Engineer: What surface does this antibody Fv cover on its target, a DUF6894 domain-containing protein from Bradyrhizobium?

The target is: MPRYYFHYRDGSSIFEDVVGEVFADASLAIQHATKIARELVRGGEPTNAAIVVVEGGQHLFEVPLGEQGD

The starting design is: VH: EVQLQQSGPELVKPGASVKMSCKASGYTFATHAMHWVKQKPGQGLEWIGYIFSLLNSLKYNEKFKGKATLTSDKSSSTAYMELSSLTSEDSAVYYCARVSRGHYWGQGTLVTVSA VL: DIVMTQSPATLSVTPGDRVSLSCRASQSIGNDLHWYRQKSHESPRLLIKYASTLESGIPSRFSGSGSGSDFTLSINSVEPEDVGVYYCQNKENGRLTFGSGTKLEIK

Predicted structure:
Amino acid sequence: MPRYYFHYRDGSSIFEDVVGEVFADASLAIQHATKIARELVRGGEPTNAAIVVVEGGQHLFEVPLGEQGD
Amino acid sequence: EVQLQQSGPELVKPGASVKMSCKASGYTFATHAMHWVKQKPGQGLEWIGYIFSLLNSLKYNEKFKGKATLTSDKSSSTAYMELSSLTSEDSAVYYCARVSRGHYWGQGTLVTVSA
Amino acid sequence: DIVMTQSPATLSVTPGDRVSLSCRASQSIGNDLHWYRQKSHESPRLLIKYASTLESGIPSRFSGSGSGSDFTLSINSVEPEDVGVYYCQNKENGRLTFGSGTKLEIK
């Protein structure tokens, strides 16, 4: 099963996931990224940020933290 | 209110190791990076690295790789830094800091390396 | 790697003086530049964030300006409590970079 990485982009800054997580497919990885994004929003992180899902060195998908009253 | 409470001063011998702590309160610990900063007596501020536990994100200043080890415990909202193979060059005050959406510093931990 | 150079290294002034402290980045950092003051035996305290935004609870005599690679912290009337070391700081990709510091002294 592929290993997916979940980097956090906040403006021009990227916090790299140095561990990653194994999932059967990208759909499950995206669900995991959504959970991380939800936790960051509850922790007060800005909504103009995103989780970047990476597999095999390729950026597959971005999960935005969303908008807060925009 | 956000507070960062660091462990007390350490007097240690050359060649030993020391592990210090930074306990966070007033916010969700795992959702913010915790930075560590060194300041030798009468000198400037030098970034050591960060740990961001929710994201499994960890980064070191290259100068401190092999010297510093950053860990954390989410259940106690505590970040740790271990310094190994201590020399007199490691004698300093060490700060923990949160610099995301606010700027909060611990009070510092004094490490004195003395034969 | 970003290097931040502060000048002057030391500034000796009389209370009431207007002063300016310089911070120069080795490459453009936009407005991602923050100013701290560190008093003797204390942790650094944030004064100015994002080059020009005054932190809550900081006196209005402090102001910041600049963008790109050249930044200035100004104190329009120095008070004795302003003695300390002033640092500029940038954050990029989680890495913190600090300037060399300017020591402010009262004559």

Analyst: It covers strands carrying target Tyr8 and Phe15, a helix bearing Ile36 and Leu40, and neighbouring loops. All structures and outcomes here are computed, so real binding may differ. HC and LC mark the binder's heavy and light chains, each numbered sequentially.

Engineer: The first round puts alanine in place of HC Thr31 and glycine in place of HC Asn56. What happens?

Analyst: The pair is predicted to bind far worse. In CDR-H1, HC Thr31 rests against target Leu40 and Gly43, while HC Asn56 in CDR-H2 pairs backbones with target Val18. The variant cannot be placed reliably, and neither substitution can be blamed alone.

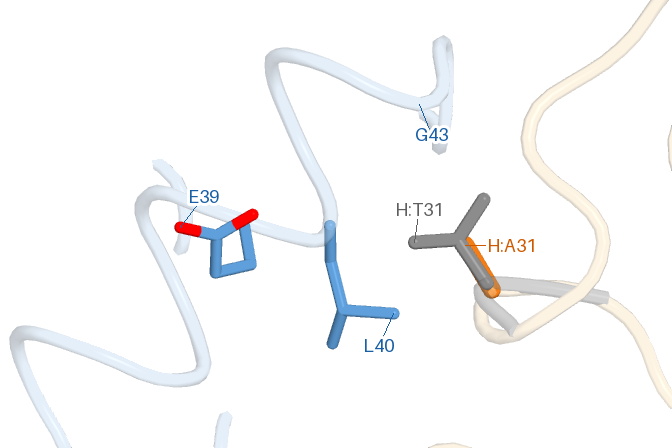
Alanine (orange) in place of HC Thr31 (gray), overlaid on the earlier pose, with target Glu39, Leu40 and Gly43 (blue). These views use one predicted model apiece and draw its polar contacts as dashes; only those that persist from model to model count as bonds in the text.

Engineer: What about aspartate in place of HC Tyr50 and tyrosine in place of HC Leu58, both in CDR-H2?

Analyst: That ranks far lower than the start. HC Tyr50 lies against target Phe15, whereas HC Leu58 only grazes target Glu16 and Val18. No dependable pose emerges, perhaps because the aromatic contact is lost.

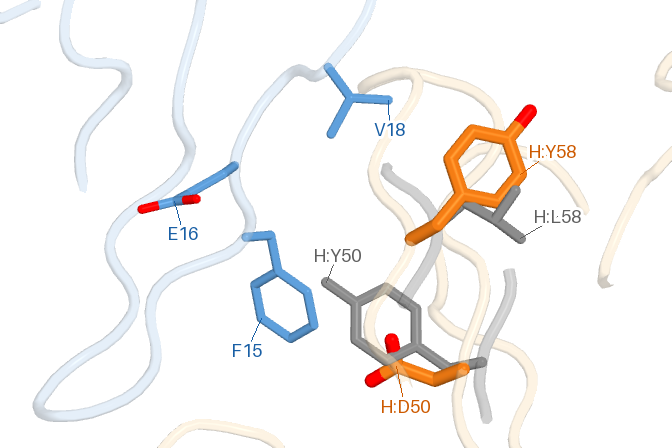
Aspartate in place of HC Tyr50 and tyrosine in place of HC Leu58, with target Phe15, Glu16 and Val18.

Engineer: And asparagine in place of HC Arg101, in CDR-H3?

Analyst: Predicted affinity holds about level, so the starting design stays. Arginine lies along the target loop, hydrogen-bonding to Gly44 and forming a salt bridge with Glu45. Asparagine merely brushes target Gly43 and Gly44, suggesting that those bonds add little overall.

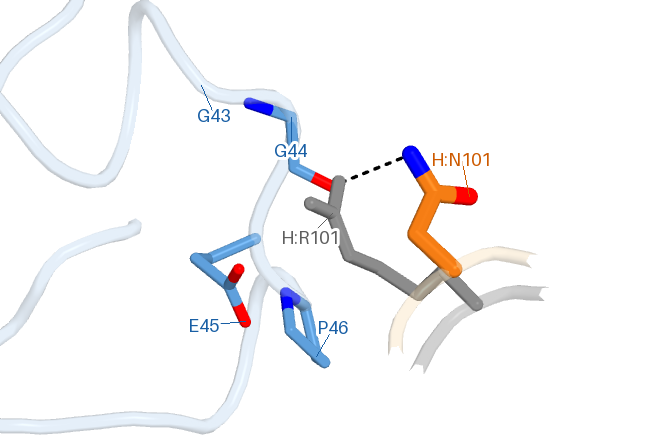
Asparagine in place of HC Arg101, with target Gly43 through Pro46.

Engineer: How does arginine in place of HC Tyr50 fare?

Analyst: It is expected to hurt greatly. The ring that meets target Phe15 is gone, and the pose becomes uncertain. Both charged replacements fit the inference that this spot prefers an uncharged aromatic.

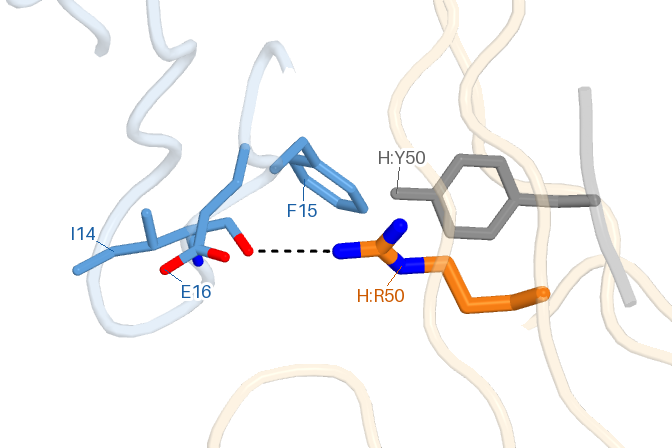
Arginine in place of HC Tyr50, with target Ile14, Phe15 and Glu16.

Engineer: In CDR-L3, what comes of arginine in place of LC Lys91 and alanine in place of LC Gly94?

Analyst: Together they are predicted to bind better, making this the best design so far. Both positions go from skimming target Ser13 to hydrogen-bonding it through their backbones. LC Ala94 also settles against target Phe15, and LC Asn93 gains a backbone bond with target Ser12. The loop may sit more snugly, though the credit cannot be divided.

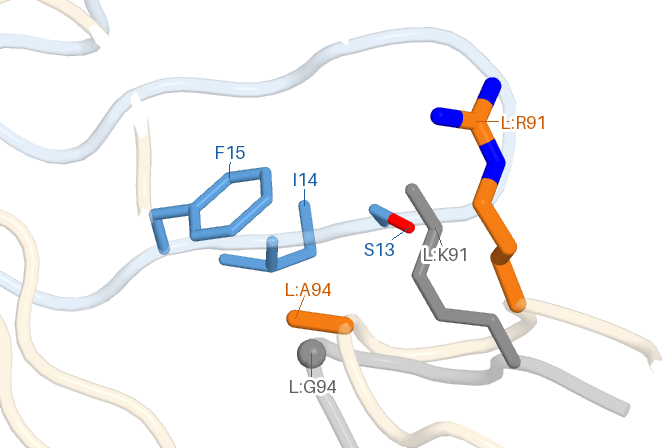
Arginine in place of LC Lys91 and alanine in place of LC Gly94, with target Ser13 through Phe15.

Engineer: What does tyrosine in place of HC Asn56 do?

Analyst: It is predicted to be harmless, but brings no gain and is not kept. Both residues touch target Val19 and bond to target Val18 through the backbone, which different side chains can plausibly support.

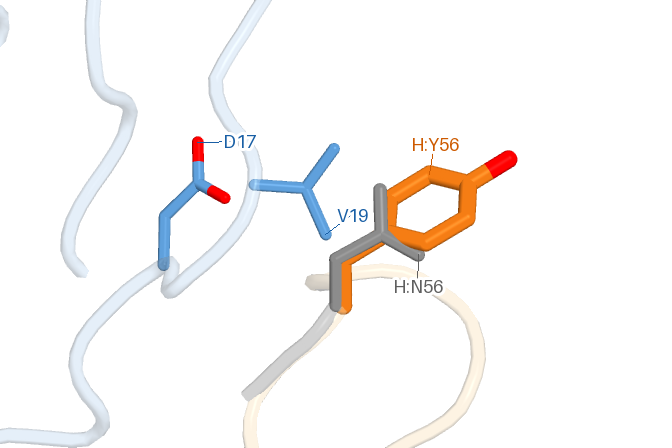
Tyrosine in place of HC Asn56, with target Asp17 and Val19.

Engineer: And isoleucine in place of HC Thr31 with leucine in place of HC His32?

Analyst: Predicted affinity falls sharply. Isoleucine leans on target Glu39, which threonine only grazes, but leucine loses histidine's hydrogen bond to the target Gly43 backbone and finds no lasting contact. HC Arg101 also trades a salt bridge with target Asp10 for a bond to the target Leu40 backbone. Losing the polar histidine may matter, but that change is not isolated.

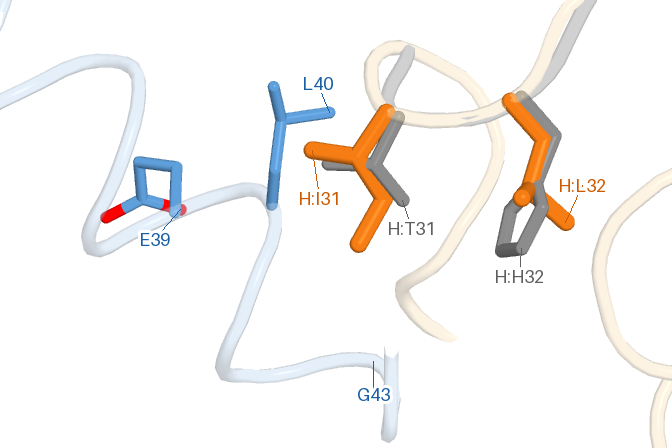
Isoleucine in place of HC Thr31 and leucine in place of HC His32, with target Glu39, Leu40 and Gly43.

Engineer: How about leucine in place of HC Ser57, in CDR-H2?

Analyst: It ranks lower. Serine touches target Phe15 and hydrogen-bonds to the target Glu16 backbone. Leucine spreads across target Phe15 to Asp17 without that bond, and HC Asn56 loses hold of target Val18 and Val19. New contacts between LC Asp32 and target Ser12 apparently do not compensate.

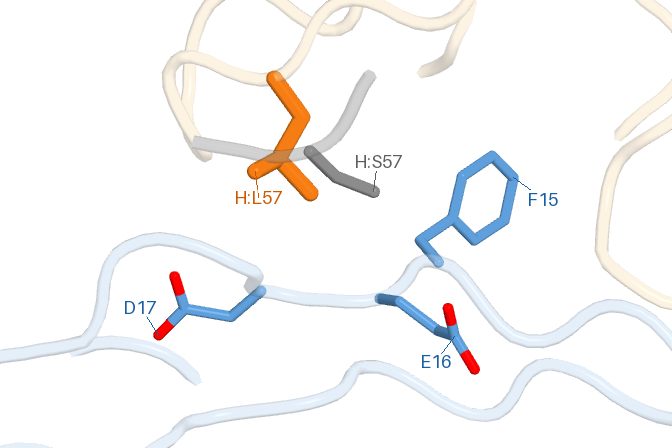
Leucine in place of HC Ser57, with target Phe15, Glu16 and Asp17.

Engineer: This round has glycine in place of LC Arg91. What follows?

Analyst: Predicted affinity rises, and glycine joins the best design so far. The backbone bond to target Ser13 persists without a side chain. The unchanged contact does not explain the gain.

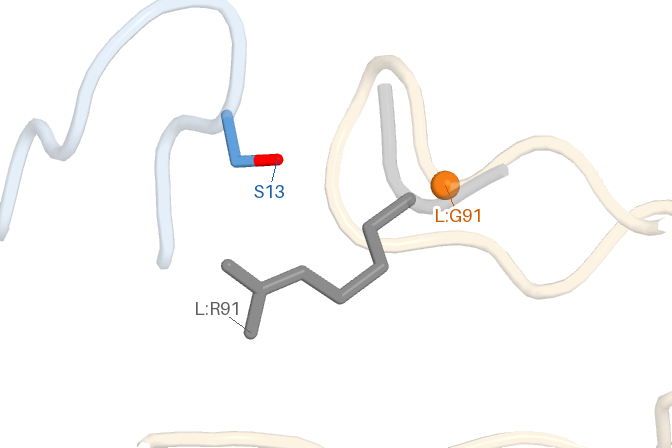
Glycine in place of LC Arg91, with target Ser13.

Engineer: What about aspartate in place of HC Asn56 and phenylalanine in place of HC Arg101?

Analyst: They are predicted to be very harmful. Aspartate keeps asparagine's contacts but brings a negative charge near target Asp17. Phenylalanine covers target Gly44 to Pro46 without arginine's hydrogen bond, and HC Thr31 slips off target Leu40. Since each position tolerates a neutral replacement in earlier rounds, charge repulsion is a plausible but unproven cause.

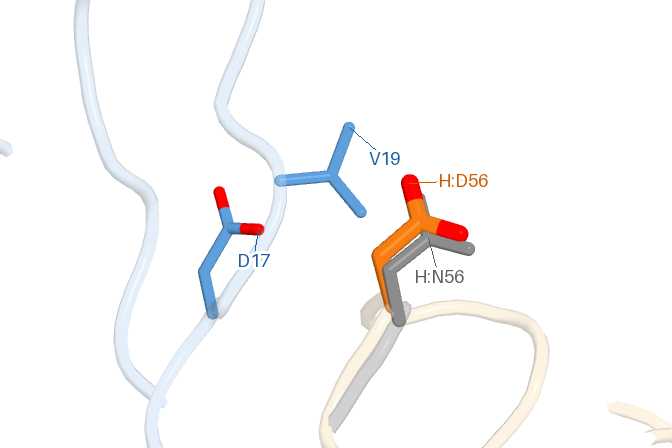
Aspartate in place of HC Asn56, with target Asp17 and Val19.

Engineer: And tyrosine in place of LC Glu92, in CDR-L3?

Analyst: It ranks about the same and is set aside. The ring rests on target Ser12, which glutamate scarcely reaches, but covering a small polar residue probably offers little.

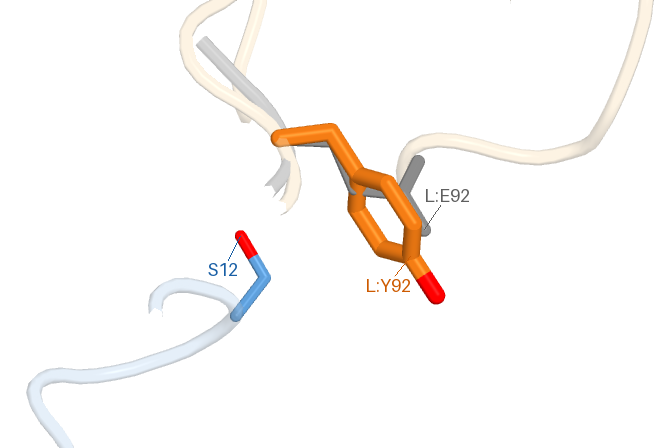
Tyrosine in place of LC Glu92, with target Ser12.

Engineer: Next door, what of aspartate in place of LC Asn93?

Analyst: It is expected to make little difference, so asparagine stays. In the best design so far, asparagine only skims target Ser12 and Ser13. Aspartate pairs backbones with target Ser12, and HC Ser100 gains a hydrogen bond to target Glu45, with no evident benefit.

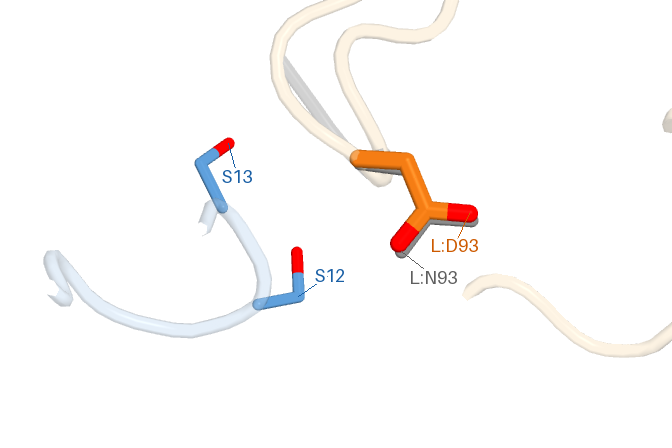
Aspartate in place of LC Asn93, with target Ser12 and Ser13.

Engineer: How does tryptophan in place of HC Ser57 do?

Analyst: It is predicted to bind worse. Tryptophan reaches target Tyr8, Ile36, Leu40 and Ile51 and bonds to the target Phe6 backbone. However, serine's bond to target Glu16 disappears, HC Leu55 shifts from target Tyr8 to Ile36, and LC Ala94 loses its bond to target Ser13. As with leucine, bulk here seems to disturb contacts elsewhere.

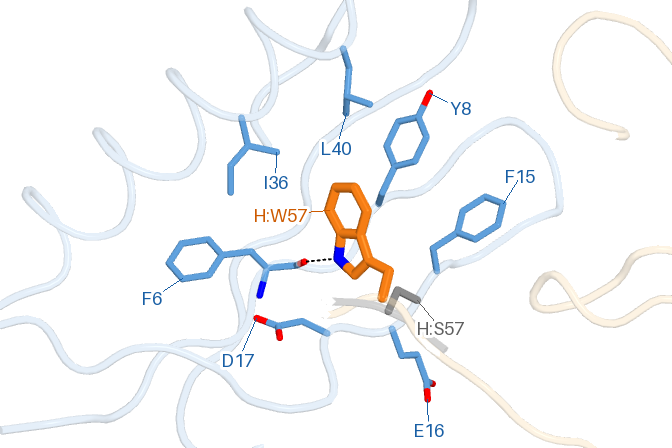
Tryptophan in place of HC Ser57, with target Phe6, Tyr8, Phe15, Glu16, Ile36 and Leu40.

Engineer: And arginine in place of HC Leu58?

Analyst: Predicted affinity falls. Either side chain makes only glancing contact with target Glu16 and Val18, which leaves the drop unexplained.

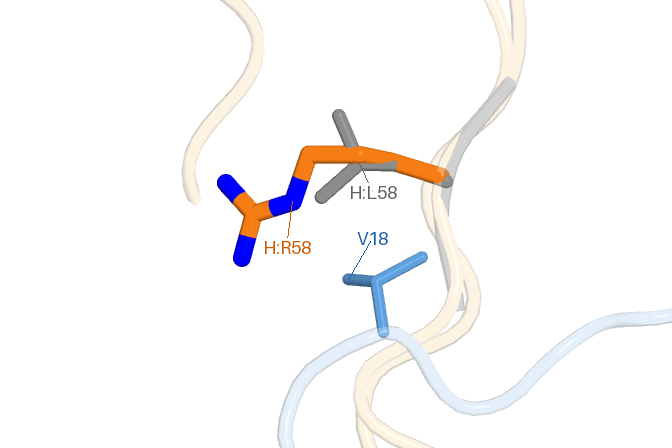
Arginine in place of HC Leu58, with target Val18.

Engineer: What about alanine in place of HC Ser53 and isoleucine in place of HC Leu55, in CDR-H2?

Analyst: The pair is expected to help, and both carry forward. Isoleucine keeps leucine's contact with target Tyr8 and adds target Asp17, while HC position 53 has no stable target contact either way. A closer fit or a change in loop shape could be responsible.

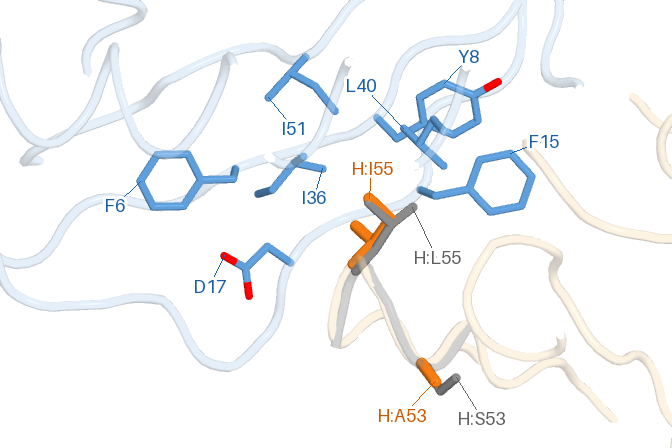
Alanine in place of HC Ser53 and isoleucine in place of HC Leu55, with target Tyr8, Phe15, Asp17 and Ile36.

Engineer: And arginine in place of HC Ala33, in CDR-H1?

Analyst: That ranks far lower. Alanine sits just within reach of target Phe15, and the variant has no trustworthy pose. There may be no room for a long, charged side chain.

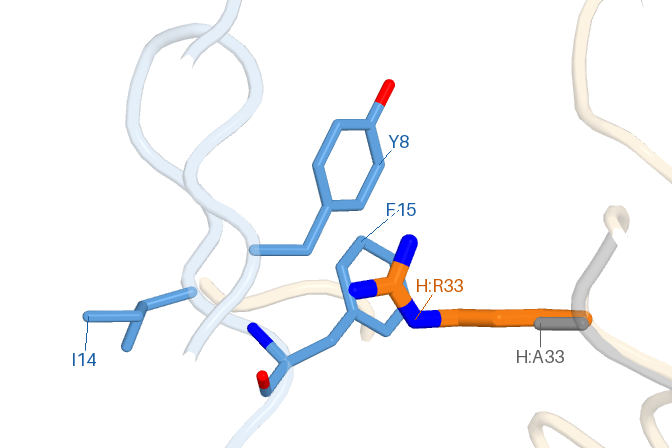
Arginine in place of HC Ala33, overlaid on the earlier pose, with target Tyr8, Ile14 and Phe15.

Engineer: Which design comes out on top?

Analyst: The one carrying HC Ala53, HC Ile55, LC Gly91 and LC Ala94, which is predicted to bind far better than the start: VH: EVQLQQSGPELVKPGASVKMSCKASGYTFATHAMHWVKQKPGQGLEWIGYIFALINSLKYNEKFKGKATLTSDKSSSTAYMELSSLTSEDSAVYYCARVSRGHYWGQGTLVTVSA VL: DIVMTQSPATLSVTPGDRVSLSCRASQSIGNDLHWYRQKSHESPRLLIKYASTLESGIPSRFSGSGSGSDFTLSINSVEPEDVGVYYCQNGENARLTFGSGTKLEIK

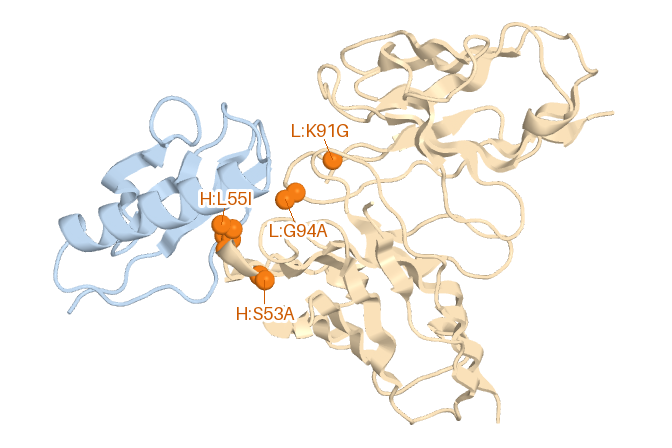
The final complex, with the target pale blue, the binder pale orange and the changed side chains as orange spheres.

Engineer: So what does this target want from a binder?

Analyst: The predictions favor aromatic and aliphatic side chains over its hydrophobic patch. HC Tyr50 and Phe52 meet target Phe15, HC Phe52 and Ile55 meet target Tyr8, and HC Leu54 covers target Ile36 and Leu40, although HC Phe52 and Leu54 are never varied.

Around that patch, they favor hydrogen bonds involving the backbone: polar HC His32 to target Gly43, small HC Ser57 to target Glu16, and neutral HC Asn56 to target Val18. Small residues at LC 91 and 94 suit the stretch around target Ser13, while HC 101, LC 92 and LC 93 allow some variation.

They argue against charge at HC 50, arginine at HC 33 or 58, and bulk at HC 57. More tentatively, they disfavor an acid near target Asp17 and making HC 31 and 32 both hydrophobic. Extra contacts alone do not ensure higher predicted affinity, especially when they displace existing hydrogen bonds.